# Designing a minibinder against a Paenibacillus WG repeat protein

The target is a WG containing repeat family protein from Paenibacillus, or possibly one domain of it.

Target sequence: MDETGNVVIPPQFSSVSPFSEGLAGVSIDGDKYGFINKLGEFVIPPQYYQVKDFSEGLAGFRFKTGGKWGYLNSLGEAVIRPKFQTVWAFVDGLAPVESKDRYGYIDRKGRYVLKNVFNTAHELKSGLGLVTYDGEWGYIDRYGHWVYKPNPG

Starting binder sequence: MDFIKNSENLEDLKTRKGVEKFLKENGIGSGISKRMYDFVIDKILDAVDAKLPFYVKQEDNKLILRIKNKVYIAQEKNGEFLYYRIDLK

This is the structural model for those sequences.
């Protein structure tokens, strides 16, 4: 028995992610993911093709390959309906998301705080988003002010 | 290392497990973090779903993936996942 007996990959699960905010994404049959609590009980039943870890109360999800991503809360409710090509984790109340081949930052209600104009965007770190614009790196704050502005080229 | 093109039989690439097998058989994955691997696999699965060819290679600890005019470069430096997308043209 490991240190907790069922921490890594319990016998009844074919795939297990690390716990984050008390929930772990797991699959029984390798096909559909749900979330379990630390007692190994499903809080969110298996129904998603892919899920991401919980961060700031929300986790990215999608129903199928090629499908759009949304975010669900710890109750399994789709707080942000599937509509994004790519999603990342919420940090400091914002998450970078891709739509129409461009990244922006949304709040926890799915509203753009920074519109989707970047080629790439990373989760905030120390209040700044590392982004690329026209192939050049820059740092932008949550208010749209460049801390390091890319050369327009 | 030269780019490796998707196998001719895309049916083998319609699942995560099939893509993982393809990458391993072509020598891709050593020294690659889970976030990098998952990111690239997700993009490959989306390309296969859209019936688009893809090209992938590994240079040291970088994964480079091309799908049409988009080139994705994934890497991990000092425990941080970084990715770039270059739009060709």
């Amino acid at each position: 028995m490991d240190e907790t007996g069922n921490v890594v990959i319990p016998p009844q699960f074919s795939s297990v992610s690390p716990f984050s905010e008390g929930l772990a994404g797991v699959s029984i049959d390798g096909d559909k993911y749900g979330f379990i609590n630390k007692l190994g009980e499903f809080v969110i039943p298996p129904q998603y093709y892919q899920v991401k870890d919980f961060s700031e109360g929300l986790a990215g999800f999608r129903f199928k390959t090629g499908g759009k991503w949304g975010y669900l809360n710890s109750l399994g409710e789709a707080v942000i309906r599937p509509k994004f090509q790519t999603v990342w984790a919420f940090v400091d109340g914002l998450a970078p998301v891709e739509s129409k081949d461009r990244y922006g930052y949304i709040d926890r209600k799915g509203r753009y705080v920074l519109k989707n104009v970047f080629n790439t965007a990373h989760e905030l770190k120390s209040g700044l988003g590392l982004v690329t614009y026209d192939g050049e790196w820059g740092y932008i704050d949550r208010y749209g002010h460049w801390v390091y502005k890319p050369n327009p080229g | 290392m030269d780019f490796i093109k998707n196998s001719e039989n895309l049916e083998d690439l319609k699942t995560r497990k099939g893509v993982e097998k393809f990458l391993k058989e072509n020598g891709i994955g050593s020294g690659i973090s889970k976030r990098m691997y998952d990111f690239v696999i997700d993009k490959i699965l989306d390309a296969v779903d859209a019936k688009l060819p893809f090209y992938v290679k590994q240079e040291d600890n970088k994964l480079i993936l091309r799908i049409k005019n988009k080139v994705y470069i994934a890497q991990e430096k000092n425990g941080e996942f970084l990715y770039y997308r270059i739009d060709l043209k």

All structures and outcomes here are computed predictions, not measurements.

## Design 1: R16Y

The binder's R16, in helix 1, only grazes target Q50. Suppose someone swaps in R16Y. Would that be an upgrade for binding?

Prediction: No, more of a wash. Y16 finds no steady partner, so the position probably contributes little. The starting design remains the running best.

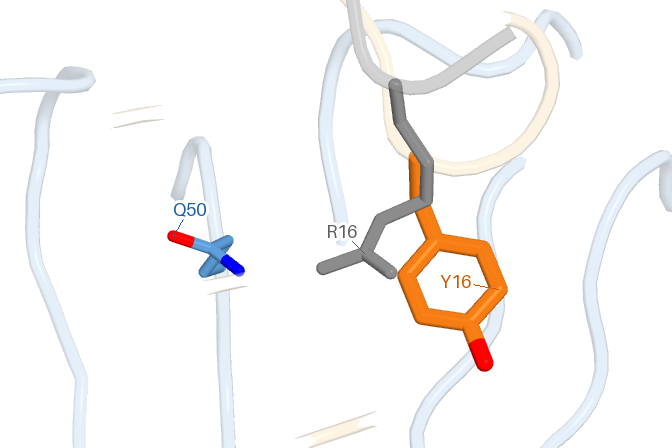
R16Y near target Q50, with the old side chain gray, the new one orange and target residues blue. Only one of the repeated predictions is pictured each time, with dashes for its possible hydrogen bonds; the text follows the consensus of the predictions, so the two can differ.

## Design 2: Y83H

The binder's Y83, in strand 4, lies against target W88, Y103, T120 and H122, hydrogen-bonding to the first two and to A121's backbone. True or false: the Y83H variant binds less tightly than the running best.

Prediction: False; it binds more tightly and becomes the running best. H83 keeps the aromatic neighbors, and both its side chain and backbone now hydrogen-bond to T120. The smaller ring probably lets the strand settle closer.

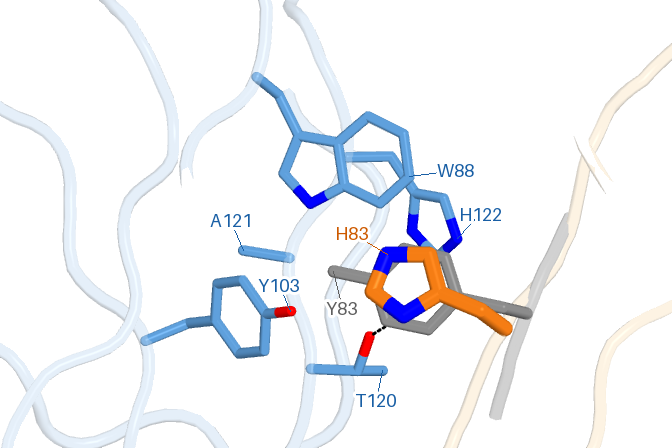
Y83H among target W88, Y103, T120, A121 and H122.

## Design 3: L82H and H83V

Binder L82 brushes target H122 and L130, while H83 nestles among the target's aromatic rings. Is the interaction likely to be reinforced by L82H with H83V?

Prediction: No, greatly undermined, and both are dropped. H82 rests on L130. V83 keeps the backbone bonds but loses the ring packing, a plausible cause, though either swap could contribute.

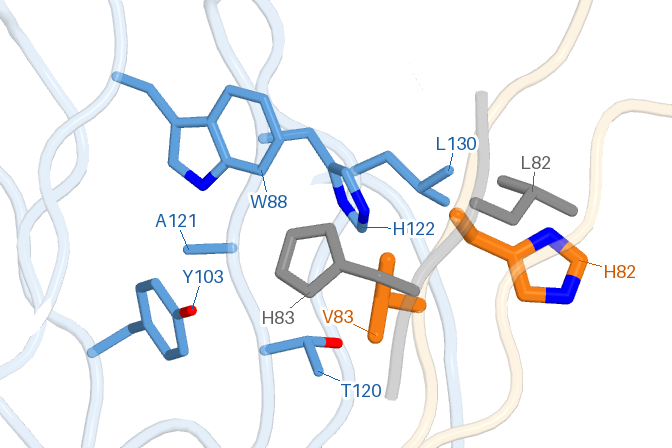
H83V and L82H with target W88, Y103, T120, A121, H122 and L130.

## Design 4: H83M

Binder H83 touches target W88, Y103 and H122. Would swapping in H83M alone be an upgrade?

Prediction: No, a downgrade, so histidine stays. M83 keeps the backbone bonds but, of those rings, packs only against W88. A flexible chain seems a poor substitute for a flat, polar ring.

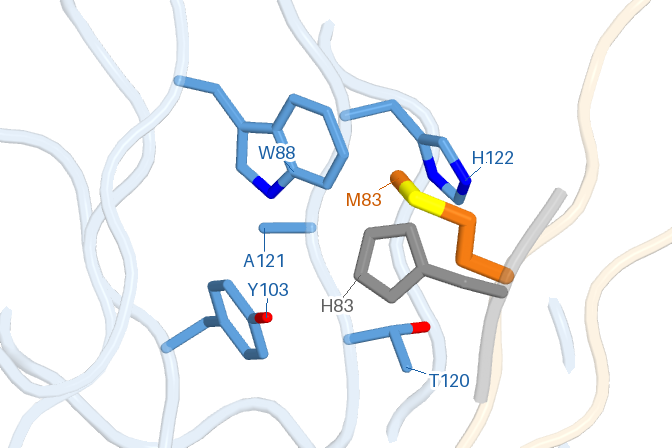
H83M beside target W88, Y103, T120, A121 and H122.

## Design 5: R16Y and H83S

Binder R16 now skims target Y33, and H83 occupies its aromatic site. True or false: combining R16Y and H83S loosens binding.

Prediction: True, and neither is kept. Y16 grazes target Q50, while S83 holds only a backbone bond to H122. Since R16Y alone changed little, serine's failure to fill the site is the likely cause.

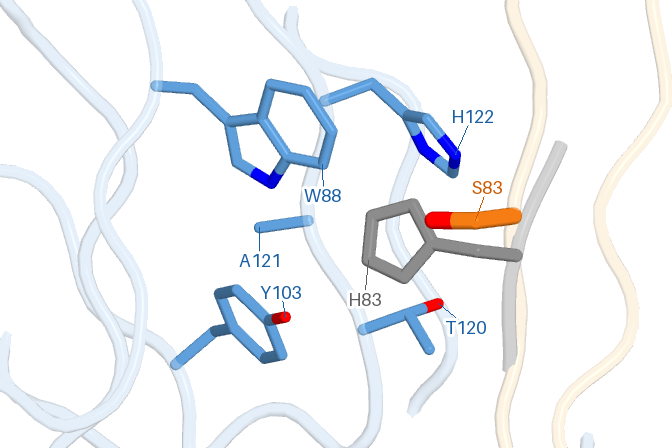
H83S facing target W88, Y103, T120, A121 and H122.

## Design 6: D46E and R85E

Binder D46, in helix 2, pairs with target R62 and bonds to G66's backbone. Binder R85 pairs with target E98 and touches D101. Are D46E and R85E likely to reinforce the interaction?

Prediction: No, they severely undermine it and are discarded. The binder cannot be placed reliably, so its new contacts are unknown. Repulsion between E85 and the target's acids is plausible, but D46E may also matter.

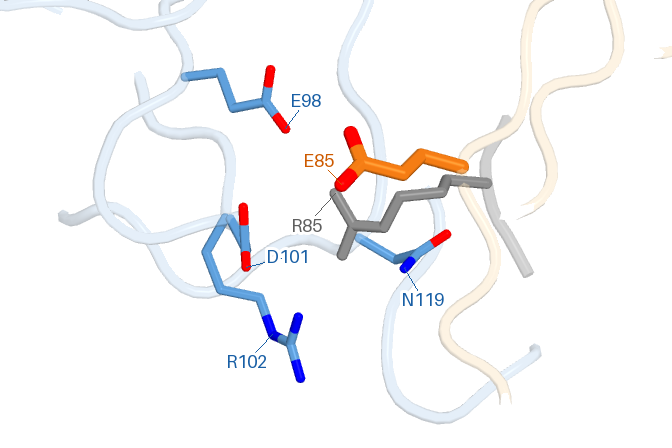
R85E, overlaid on the earlier design's pose, near target E98, D101, R102 and N119.

## Design 7: R35K

In the running best, R35 of helix 2 has no stable target partner. Would R35K be an upgrade?

Prediction: No, about even, and arginine stays. K35 keeps the positive charge and is equally unengaged, which probably explains the indifference.

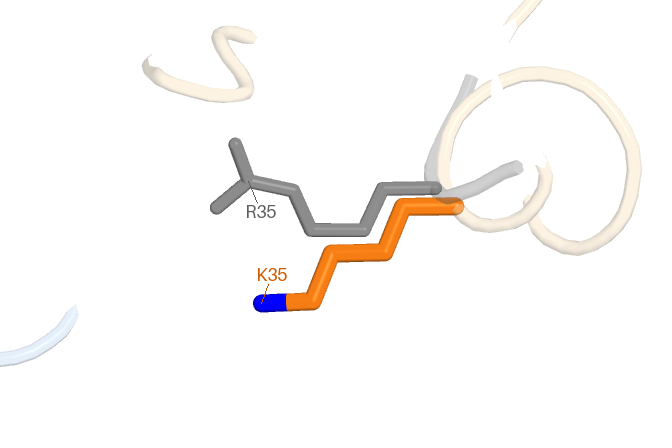
R35K, with no target residue close enough to draw.

## Design 8: K34Y

Neighboring binder residue K34 also lacks a lasting contact. True or false: K34Y weakens binding.

Prediction: False; binding is roughly equal, and the swap is set aside. Y34 engages nothing either. A new salt bridge between binder D38 and target K52 brings no evident net gain.

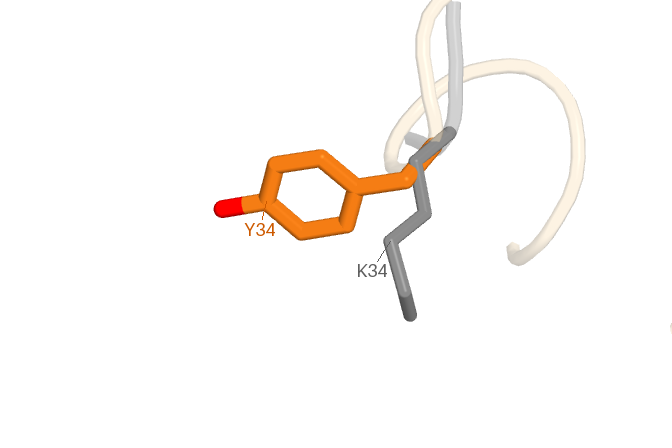
K34Y, with no target residue near enough to show.

## Design 9: K70G and Y84F

Binder K70, in strand 3, forms a salt bridge with target D101, and Y84 lies on target T120 and W137. Should K70G with Y84F reinforce the interaction?

Prediction: No, they likely undermine it, so neither stays. Glycine gives up the bridge, and F84 shifts onto target T132. The lost charge pair, a looser strand or the missing hydroxyl could each be responsible.

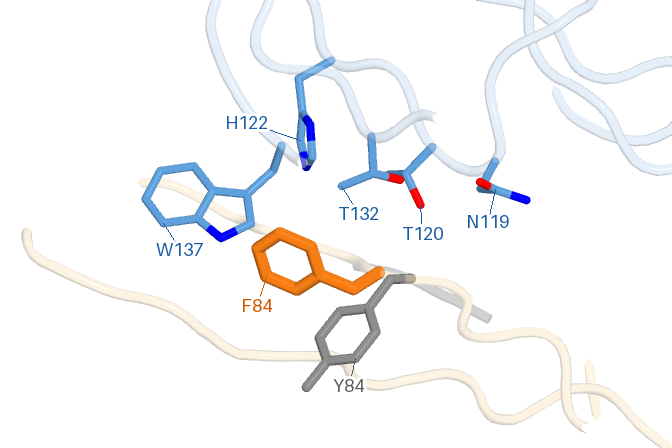
Y84F with target N119, T120, H122, T132 and W137.

## Design 10: E80Q and Y84N

Binder E80, in strand 4, pairs with target K125, and Y84 still leans on T120 and W137. Suppose we swap in E80Q and Y84N. Is that an upgrade?

Prediction: Yes, and this becomes the running best. Q80 surrenders the salt bridge. N84 touches W137 and hydrogen-bonds to target T132, while binder D87 pairs with target R102. A compact amide may suit this spot better than a bulky ring, though the swaps are not separated.

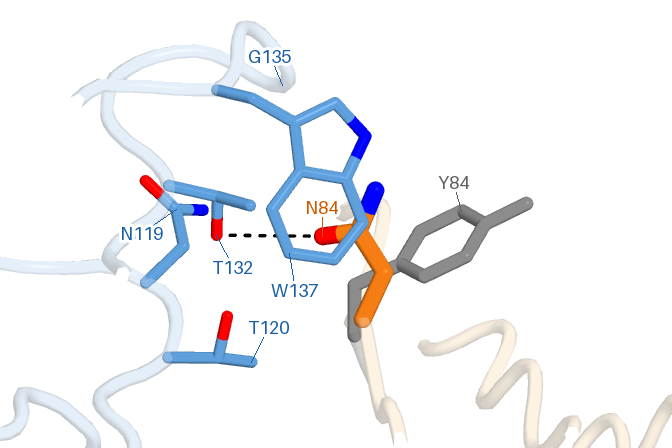
Y84N near target N119, T120, T132, G135 and W137.

## Design 11: L82I and R85E

Binder L82 lightly touches target H122, L130 and W137; R85 engages target E98, D101 and N119. True or false: L82I with R85E binds less tightly.

Prediction: True, and both are dropped. I82 packs against H122, and binder N84 loses its bond to T132. E85 sits near E98, so attraction turning into repulsion is the likeliest explanation.

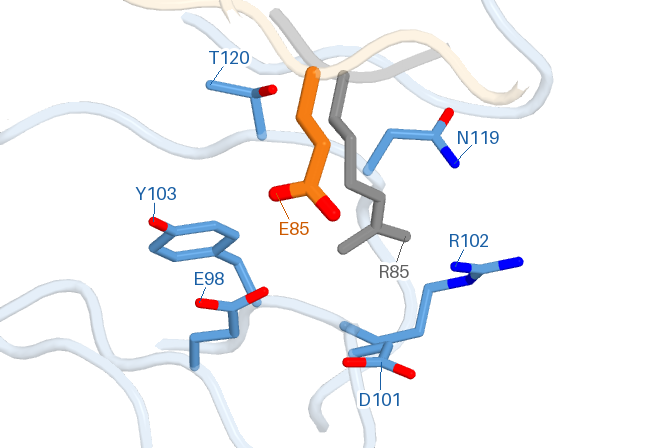
R85E with target E98, D101, R102, Y103, N119 and T120.

## Design 12: L45F and L82I

Binder L45, in helix 2, just reaches target Y49 and T65, and L82 makes only glancing contacts. Will L45F with L82I reinforce the interaction?

Prediction: No, it is likely left as is, and the running best stands. F45 meets target Y49 and Q50, and I82 meets W137. Hydrogen bonds lost at binder positions 46, 83 and 84 may offset that packing.

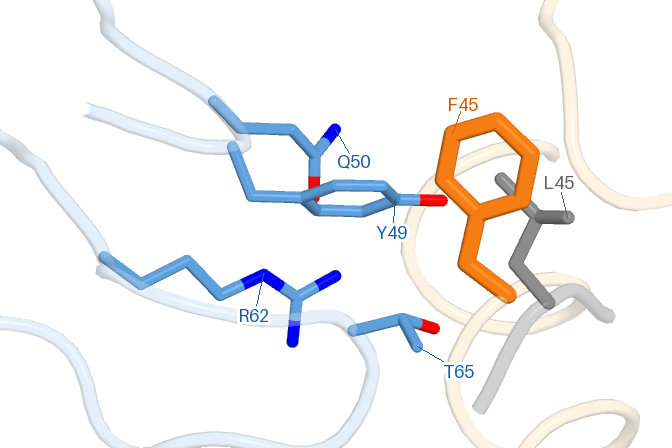
L45F near target Y49, Q50, R62 and T65.

## Design 13: D42S and H83Y

Binder D42, in helix 2, hydrogen-bonds to target Q50, and H83 sits among the rings, backbone-bonded to target T120 and H122. Would D42S with H83Y be an upgrade?

Prediction: No, a downgrade, and neither is kept. S42 bonds to target Q50 and R62. Y83 regains its original contacts but loses the T120 backbone bond, echoing design 2, although D42S may share responsibility.

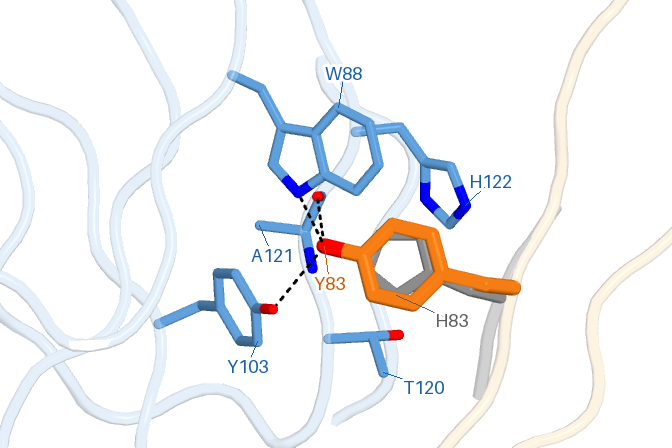
H83Y among target W88, Y103, T120, A121 and H122.

## Design 14: R85H

Binder R85 reaches target E98 and D101, despite the like charge of target R102 nearby. True or false: R85H loosens binding.

Prediction: True, so arginine stays. H85 engages only target N119. Shorter and mostly neutral, histidine apparently cannot replace arginine's hold on the acidic patch.

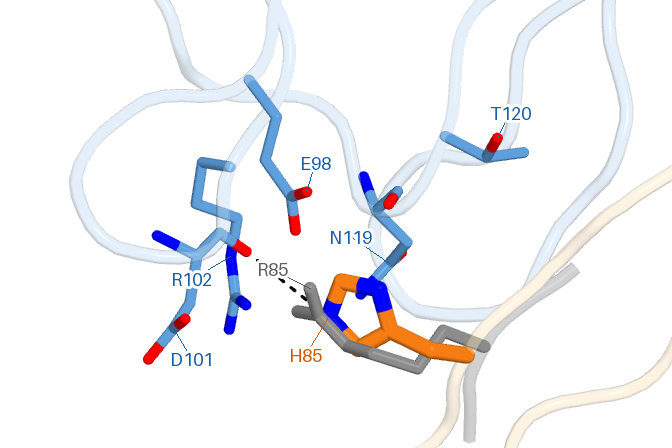
R85H beside target E98, D101, R102, N119 and T120.

## Design 15: F39W and D49S

In helix 2, binder F39 rests on target W88, and D49 on target T65. Are F39W and D49S likely to reinforce the interaction?

Prediction: Yes, and they enter the running best. Both keep their partners, although binder K43 lets go of target T86 and E98. Tryptophan's broader face may cover W88 better, or serine may fit the loop more easily; the contacts do not settle it.

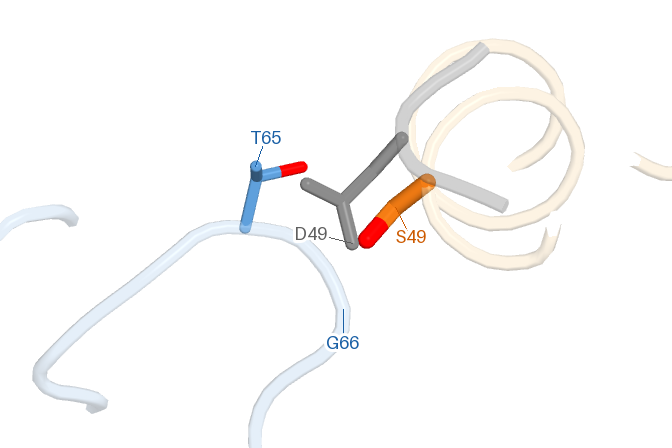
D49S next to target T65 and G66.

## Design 16: Q80E and N84Y

Binder Q80 grazes target K125, while N84 touches target W137 and hydrogen-bonds to T132 and G135's backbone. Would swapping in Q80E and N84Y be an upgrade?

Prediction: No, a large downgrade, and both are discarded. E80 recovers the K125 salt bridge, but Y84 touches only W137. Asparagine's hydrogen bonds seem worth more than that bridge.

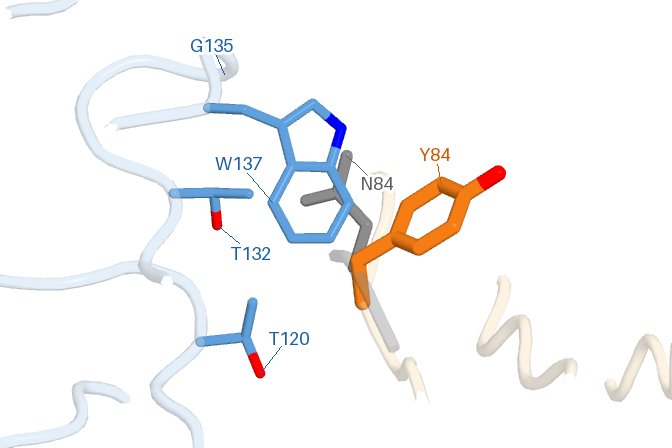
N84Y with target T120, T132, G135 and W137.

## Design 17: N6P and N84Y

Binder N6 lies in a loop with no steady target partner, and N84 bonds to target T132 and G135. True or false: N6P with N84Y binds less tightly.

Prediction: True, far less tightly, so neither stays. P6 makes no stable contact, and Y84 again keeps only W137. Proline could disturb the binder, but N84Y, shared with design 16, is the stronger suspect.

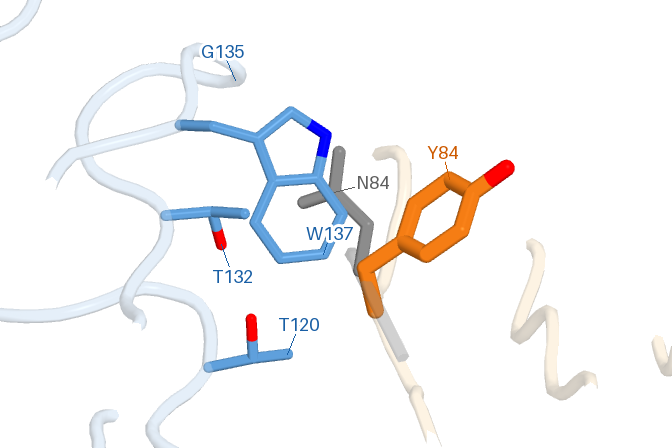
N84Y shown against target T120, T132, G135 and W137.

## What this target wants

The overall best is design 15, carrying F39W, D49S, E80Q, Y83H and Y84N. Its modelled interface is confident, and its predicted binding is far better than the starting design's.

Final binder sequence: MDFIKNSENLEDLKTRKGVEKFLKENGIGSGISKRMYDWVIDKILDAVSAKLPFYVKQEDNKLILRIKNKVYIAQEKNGQFLHNRIDLK

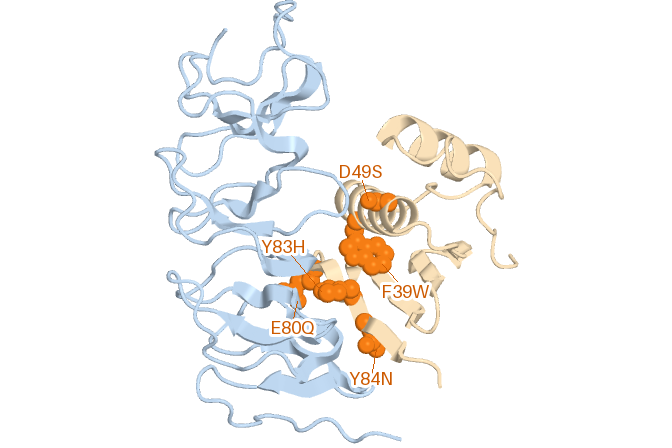
The final complex, with the target pale blue, the binder pale orange and the changed side chains as orange spheres.

The predictions favor a binder anchored through strand 4. Position 83 suits histidine, a compact ring that packs among target W88, Y103 and H122 while its backbone bonds to T120 and H122. Position 84 appears to want asparagine's small amide, bonding to target T132 and G135. Position 85 suits arginine, long and positive, reaching target E98 and D101.

Around this core, the best design covers target W88 with aromatic W39 and F81, and sets small S49 against target T65. Binder K70, D46 and D87 offer opposite charges to target D101, R62 and R102 respectively, though none is tested alone.

The predictions argue against non-aromatic residues or tyrosine at binder position 83, tyrosine at 84, and glutamate or histidine at 85. The salt bridge to target K125 looks dispensable, and the swaps tried at binder positions 16, 34 and 35 offer little.